A binder for this site on NsrR, a nitric oxide-sensing transcriptional repressor from Gammaproteobacteria, faces a mixed chemical problem. The surface combines small hydrophobic side chains with exposed backbone and basic residues, so covering the nonpolar part risks taking water from polar groups that then need new partners.

Target sequence: MKLTTYTDFGLRALMYLASMPYGQRTSVGEIATHYDISRNHMVKVVAQLVGLGYIHAVRGKGGGIELGKPAAEINIGQVIRALESNLSGIDCNSPGCKLIKICKLQAALKVGMEAFLTAMEDFTLADLVSNRGEIIAILGIPAE

Starting design, a 69-residue minibinder: GEEEEEEGSVFTDEDARRIAALFIDNPEQLDAFADVIKEEVAEEPDEEKIRKWLKRMRKFVKEFRRARQ

The two are predicted to dock like this:
Amino acid sequence: MKLTTYTDFGLRALMYLASMPYGQRTSVGEIATHYDISRNHMVKVVAQLVGLGYIHAVRGKGGGIELGKPAAEINIGQVIRALESNLSGIDCNSPGCKLIKICKLQAALKVGMEAFLTAMEDFTLADLVSNRGEIIAILGIPAE
Amino acid sequence: GEEEEEEGSVFTDEDARRIAALFIDNPEQLDAFADVIKEEVAEEPDEEKIRKWLKRMRKFVKEFRRARQ
């Protein structure tokens, strides 16, 4: 199962923040530089995560961005659902998934996606950062 | 003179707020995120990078709002 690029970037931003010492803040640009992701893409997904309450912005000196709630309270399946639903108007644009038995393949992919999301709801962001290699492999996110 | 494109070349509070407002409904978090972005831009010493980024983000804001109607 492969996440969209947008969701991948969102999960990476959350993992970066969760890996920082508690109470430390960072910038969108620093996260983008760390993962070699364009600042434009990172700003967009971080802004959405702020809007969803997963990231909290703090103004002033010493400010920046931080997790909006404890990593143990951030459900990975729910994050993925929120970020993938933001892109729902584009799900029909991937011809690779539609080339064979389009109706049957789409149905199988929808069932598989729902099963994947349900399984991911058993994991928190804390689980993701403490079991990075195993969970990252399942999510298809590059190791770093 | 001072007739240069202040609107076009300088990242303003309005630019930061327009970006934040696309995604954030909470007023306190909208303002806080806008401030964070503005401070990030202020720390970038390369004015050409800022100008290019501003142009792309203004274009994105316009396109996002048009698609949303």

At the start, the binder's second helix lies across target Val28, Val43, Val46, Ala47, Val50 and Ala57, flanked by its first and third helices. All structures and the effects of all substitutions are inferred from computational predictions rather than measured.

## Round 1: V36D

Binder Val36, in the second helix, rests against target Gly64. V36D is predicted to weaken the interaction greatly, and the variant cannot be placed reliably. A carboxylate here probably loses water against the target loop without gaining a partner.

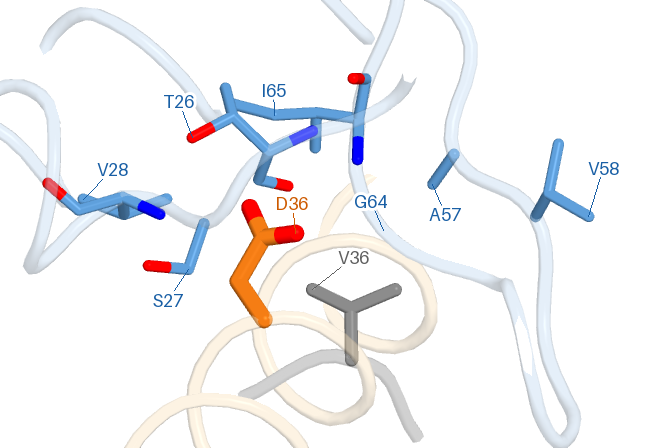
V36D overlaid on the earlier pose near target Val28, Ala57 and Gly64, with the old side chain gray, the new one orange and target residues blue. In every panel, a dashed line is a polar contact in that particular model; the discussion ignores those that don't recur across predictions.

## Round 2: F33Y

Binder Phe33, in the second helix, contacts target Val28, Val46, Ala47, Val50, Ala57 and Ile65. Introducing F33Y leaves predicted affinity about the same, and it is not retained. Tyrosine hydrogen-bonds to the backbone of target Val43 and keeps every contact except Val28. The new bond may just repay the cost of burying a hydroxyl.

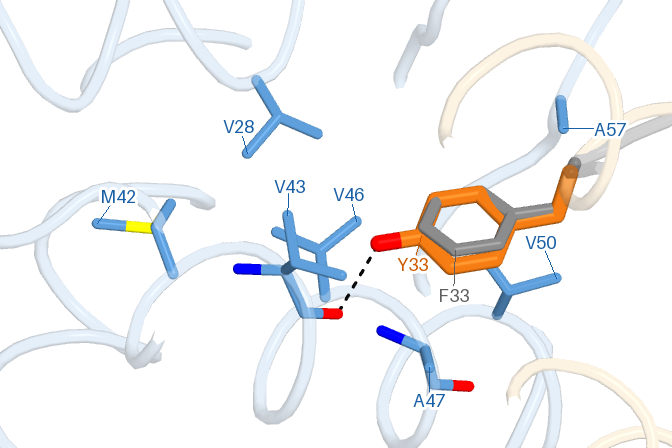
F33Y among target Val43, Val46, Ala47, Val50 and Ala57.

## Round 3: M57L

Binder Met57, in the third helix, lies against target Asn40. The M57L variant looks neither better nor worse than the working design in the prediction, so methionine stays. Leucine only grazes target Asn40 and Val43, while binder Phe33 gains contact with Val43. The methionine contact appears to contribute little.

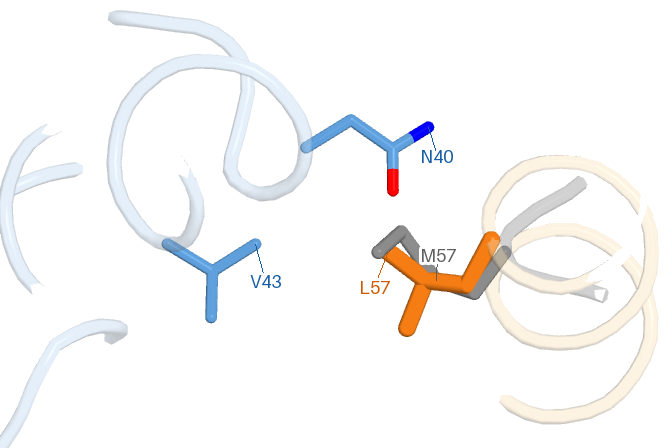
M57L beside target Asn40 and Val43.

## Round 4: D35W/V36W

In the second helix, binder Asp35 forms a salt bridge with target Arg59, and binder Val36 meets target Gly64. Modelling suggests that D35W/V36W severely hinders recognition, and no dependable binding mode emerges. The lost charge pair, crowding by two indole rings, or both could be responsible.

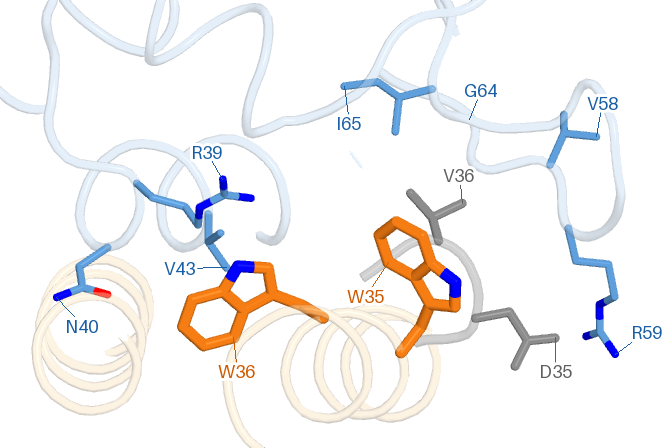
D35W/V36W overlaid on the earlier pose near target Arg59, Gly64 and Ile65.

## Round 5: I24V/E44Y

Binder Ile24, in the first helix, contacts target Val50 and Gly51, while binder loop residue Glu44 brushes target Arg39. Following I24V/E44Y, the complex is predicted to be far less stable, and its geometry is uncertain. Valine shortens a nonpolar side chain and tyrosine removes a negative charge near arginine, but their effects cannot be separated.

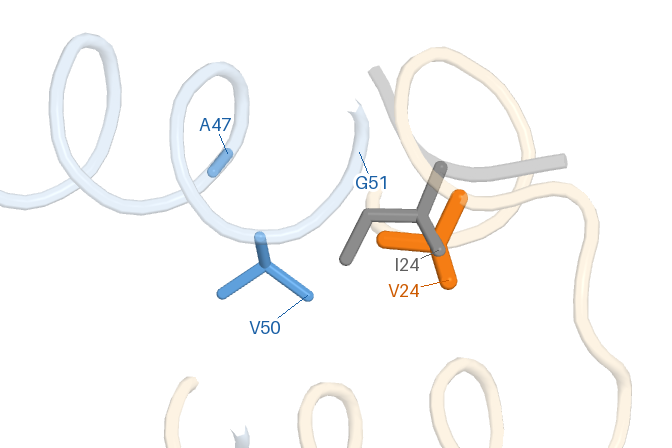
I24V beside target Ala47, Val50 and Gly51.

## Round 6: E40Q

Binder Glu40, in the second helix, touches target Ser27 and Val28, hydrogen-bonds to the Val28 and Gly29 backbone, and forms a salt bridge with Arg39. In predicted binding, the E40Q variant is impaired. Glutamine contacts target Val28, Gly29 and Arg39, but the hydrogen bonds and salt bridge disappear. Since the side chains are similar in size, the carboxylate itself seems to matter.

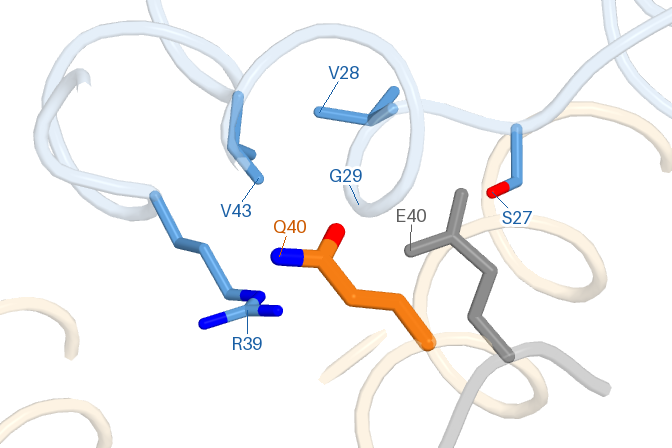
E40Q beside target Ser27, Val28, Gly29 and Arg39.

## Round 7: I24L/Q29V

Binder Ile24 covers target Val50 and Gly51. Binder Gln29, in the second helix, also touches Val50 and hydrogen-bonds to target His56 and the Ala57 backbone. I24L/Q29V sharply weakens the predicted interaction, leaving no trustworthy pose. Valine cannot supply glutamine's side-chain hydrogen bonds and suits helices less well, although the leucine may also contribute.

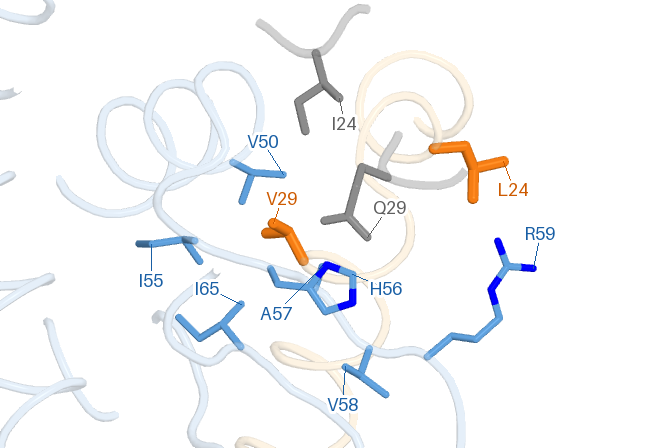
I24L/Q29V overlaid on the earlier pose near target Val50, His56 and Ala57.

## Round 8: W53F

Binder Trp53, in the third helix, lies against target Arg39, Asn40 and Val43 and hydrogen-bonds to Asn40. Introducing W53F increases predicted affinity, and the variant becomes the working design. Phenylalanine keeps the same neighbors without that bond, suggesting that a smaller ring fits more easily. Binder Glu40 gains a hydrogen bond to target Ser27, while binder Phe33 loses target Val28 and Ile65.

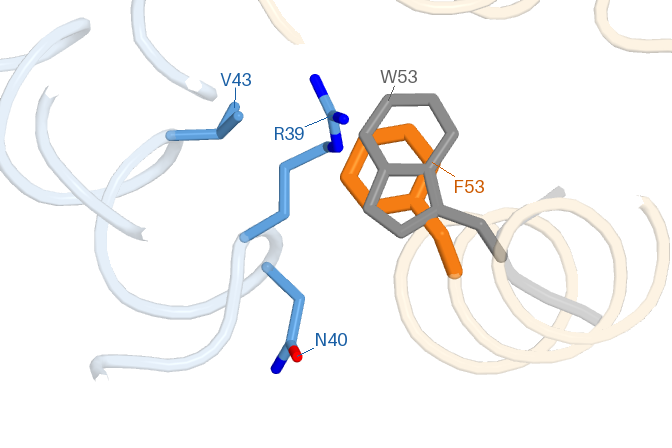
W53F beside target Arg39, Asn40 and Val43.

## Round 9: E44D

Binder Glu44 now forms a salt bridge from its loop to target Arg39. The E44D variant is predicted to be a worse binder than the working design. Aspartate preserves the bridge, while binder Ile24 gains target Gly51 and binder Glu40 loses its packing against target Ser27. These small changes do not clearly explain the decline.

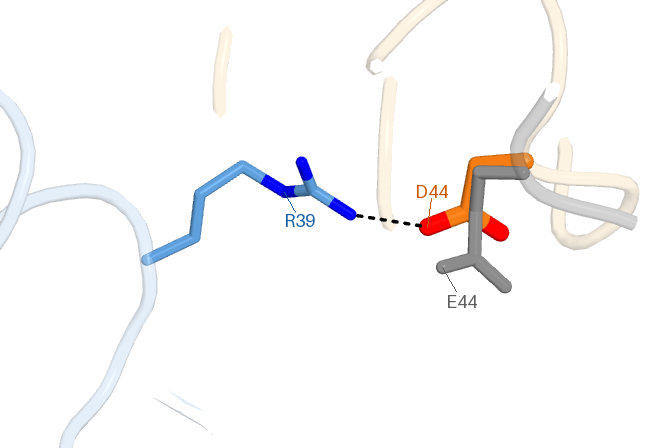
E44D beside target Arg39.

## Round 10: F33A/E40I

Binder Phe33 covers target Val46, Ala47, Val50 and Ala57, while binder Glu40 bonds to target Ser27, Val28, Gly29 and Arg39. Modelling suggests that F33A/E40I strongly hinders recognition, and the binder has no reliable placement. Removing both the ring and the carboxylate probably deprives the second helix of its nonpolar and polar anchors together.

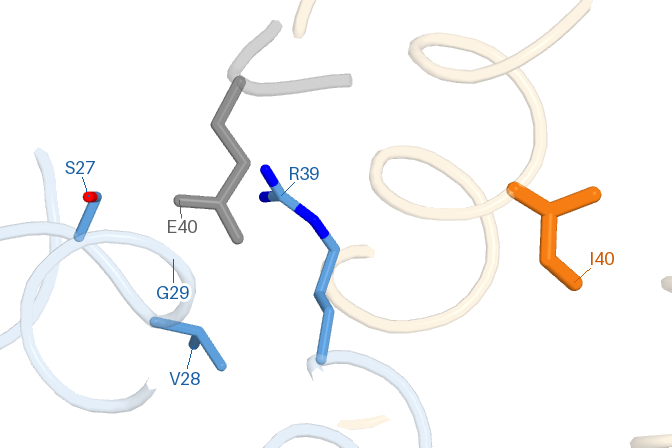
E40I overlaid on the earlier pose near target Ser27, Val28, Gly29 and Arg39.

## Round 11: I24L/I37P

Binder Ile24 touches target Val50, and binder Ile37, in the second helix, touches target Val28. Following I24L/I37P, the modelled complex is much less stable. The binder sits differently, and neither new residue maintains contact with the target. Proline lacks a backbone amide hydrogen and may disrupt the helix, though its effect is not isolated.

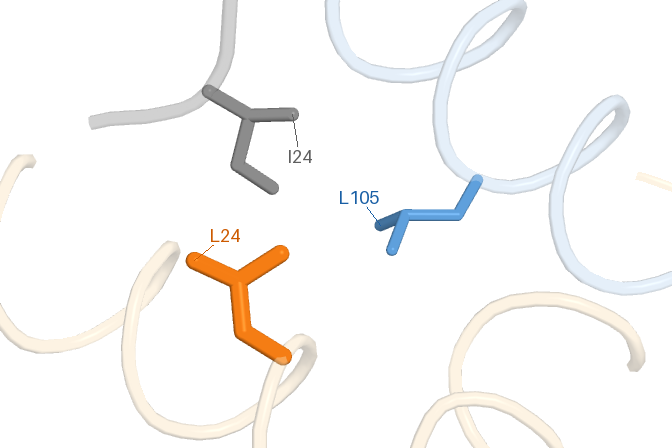
I24L near target Leu105, with the old binder overlaid on the new pose.

## Round 12: F33Y/F60H

Binder Phe33 occupies the hydrophobic patch around target Val46, and binder Phe60, in the third helix, leans on target Lys44. Predicted binding is impaired in the F33Y/F60H variant. Tyrosine hydrogen-bonds to the target backbone at Val43 and Ala47 and trades Val50 for Val28, while histidine makes no lasting contact. Binder Glu40 also loses its hydrogen bond to target Ser27. Because F33Y alone is neutral in round 2, F60H is the likelier cause, although that comparison predates W53F.

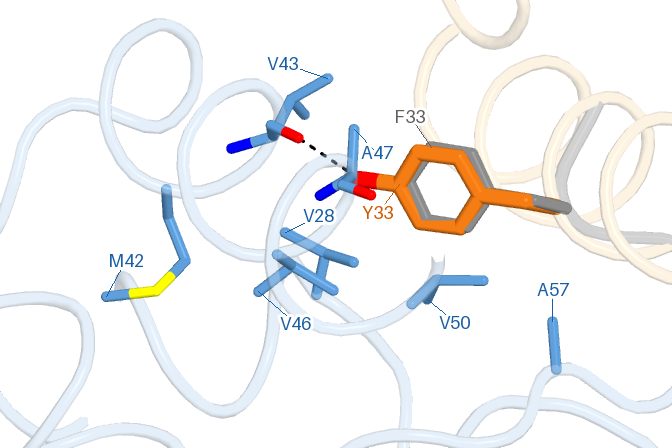
F33Y among target Val28, Val43, Val46, Ala47 and Ala57.

## Round 13: E7P/R56L

Binder loop residue Glu7 has no persistent target contact, while binder Arg56, in the third helix, touches target Asn40. E7P/R56L is predicted to strengthen the interaction greatly, and both substitutions enter the working design.

Neither new residue steadily touches the target, but the pose shifts. Binder Val10 now meets target Asn40 and His41 and hydrogen-bonds through its backbone to Lys44. Binder Phe23 leaves target Ala47 and Gln48, and binder Ile24 leaves target Val50. Proline may restrain the loop, and removing arginine may ease repulsion from this basic surface, but neither can be credited alone.

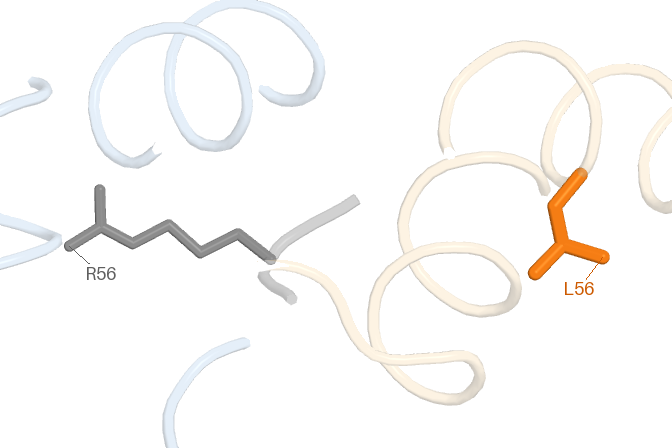
R56L with the old binder overlaid on the new pose and no target residue close enough to be drawn.

## Round 14: F53E

In the shifted pose, binder Phe53 rests against target Lys44. The F53E variant looks like a poorer binder than the working design in the prediction. Glutamate forms a salt bridge with that lysine, but binder Val10 loses target Asn40, His41 and Lys44. The charge pair may compete with the loop for the lysine, and gains elsewhere, including a bond from binder Arg18 to the target Asn86 backbone, apparently do not compensate.

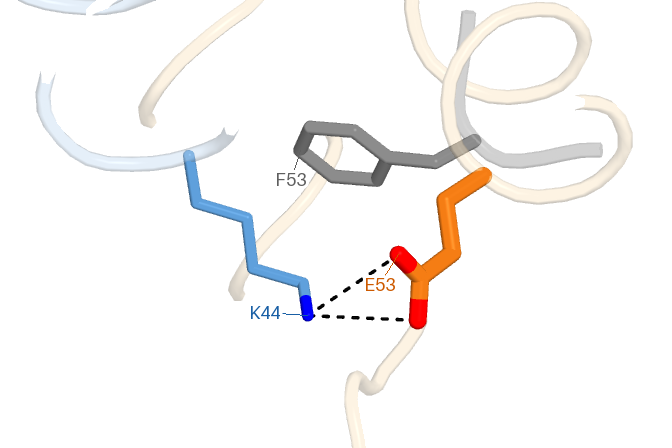
F53E beside target Lys44.

## Round 15: F23H/F33V

Binder Phe23, in the first helix, now covers target Val50 and Gly51, and binder Phe33 spans target Val43, Val46, Ala47, Val50 and Ala57. Modelling suggests that F23H/F33V hinders recognition. Histidine keeps the old contacts and adds hydrogen bonds to the target backbone at Ala47 and Gly51, whereas valine reaches only Val50 and Ala57. Reduced hydrophobic coverage is a plausible cause, though the histidine may share responsibility.

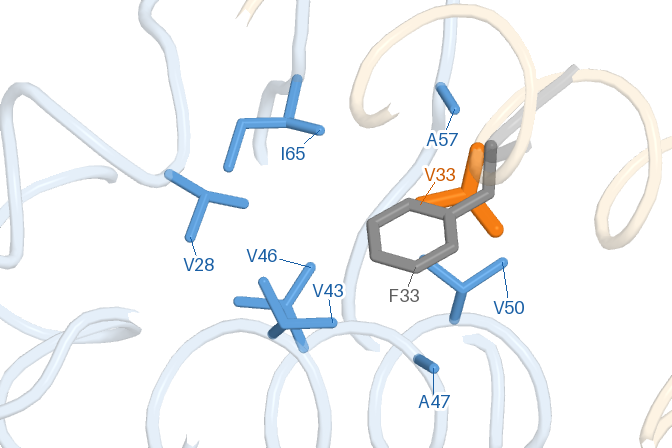
F33V among target Val43, Val46, Ala47, Val50 and Ala57.

## Round 16: L22N

Binder Leu22, in the first helix, contacts target Gln48, Gly51 and Leu52. Following L22N, the complex is predicted to be about equally stable, and leucine is kept. Asparagine retains target Gly51 and Leu52, while binder Phe23 gains target Ala47. This position may be exposed enough to accept a polar group.

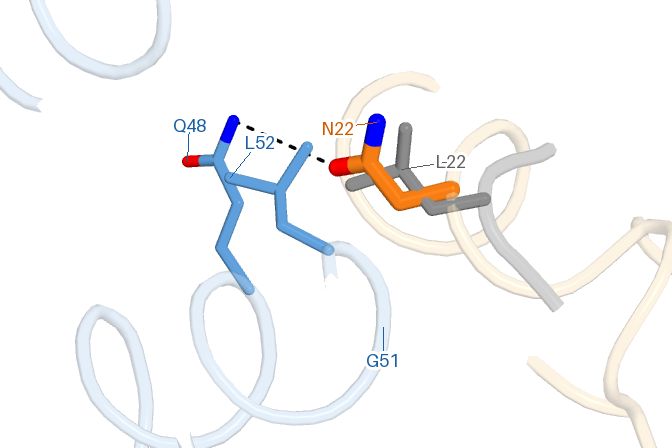
L22N beside target Gln48, Gly51 and Leu52.

## Round 17: Q29M/A32W

Binder Gln29 hydrogen-bonds to target His56 and the Ala57 backbone, and binder Ala32, a helical turn away, touches that same alanine. In computed binding, the Q29M/A32W variant is impaired. Methionine only skims target Val50 and Ala57, while tryptophan spreads over Val46, Ala47, Val50, Ala57 and Arg59. The pose shifts and binder Val10 disengages, so the added nonpolar contact seems not to repay the lost bonds.

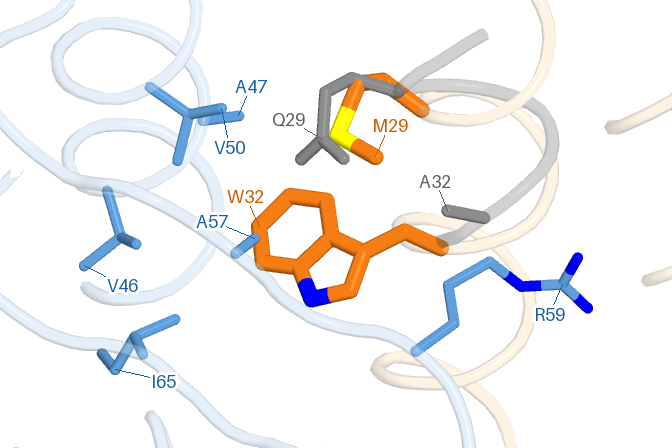
Q29M/A32W near target Val46, Val50, Ala57 and Arg59, with the old binder overlaid on the new pose.

## Final design and site preferences

The best design carries E7P/W53F/R56L and is predicted to bind far better than the start, with a confidently modelled interface.

Final sequence: GEEEEEPGSVFTDEDARRIAALFIDNPEQLDAFADVIKEEVAEEPDEEKIRKFLKLMRKFVKEFRRARQ

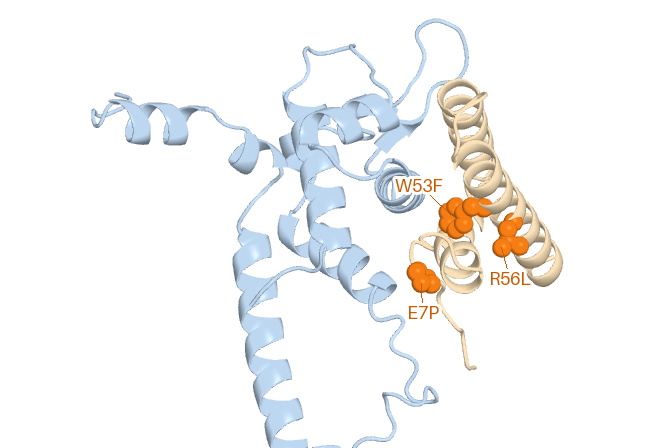
The final complex, with the target pale blue, the binder pale orange and side chains that differ from the start as orange spheres.

The predictions favor a second helix that combines a hydrophobic center with polar anchors. Binder position 33 suits an aromatic ring over target Val43, Val46, Ala47, Val50 and Ala57. On one side, binder Gln29 hydrogen-bonds to target His56 and Ala57, though it is never varied alone. On the other, binder position 40 favors a carboxylate facing the target Val28 and Gly29 backbone. Binder position 36 appears to need a compact nonpolar side chain.

At the rim, binder Asp15, Asp35, Glu44 and Asp46 pair with target Lys44, Arg59 and Arg39, with glutamate preferred to aspartate at binder position 44. Binder position 53 favors phenylalanine over tryptophan or glutamate, and the Pro7 and Leu56 pair accompanies a pose in which binder Val10 and Phe11 engage the target around Asn40 and Lys44.

The predictions argue against aspartate at binder position 36 and neutralizing Glu40. From paired substitutions only, they also disfavor tryptophan at binder positions 32, 35 and 36, a small residue at 33, and proline within the second helix. An added hydrogen bond or salt bridge does not by itself improve predicted binding.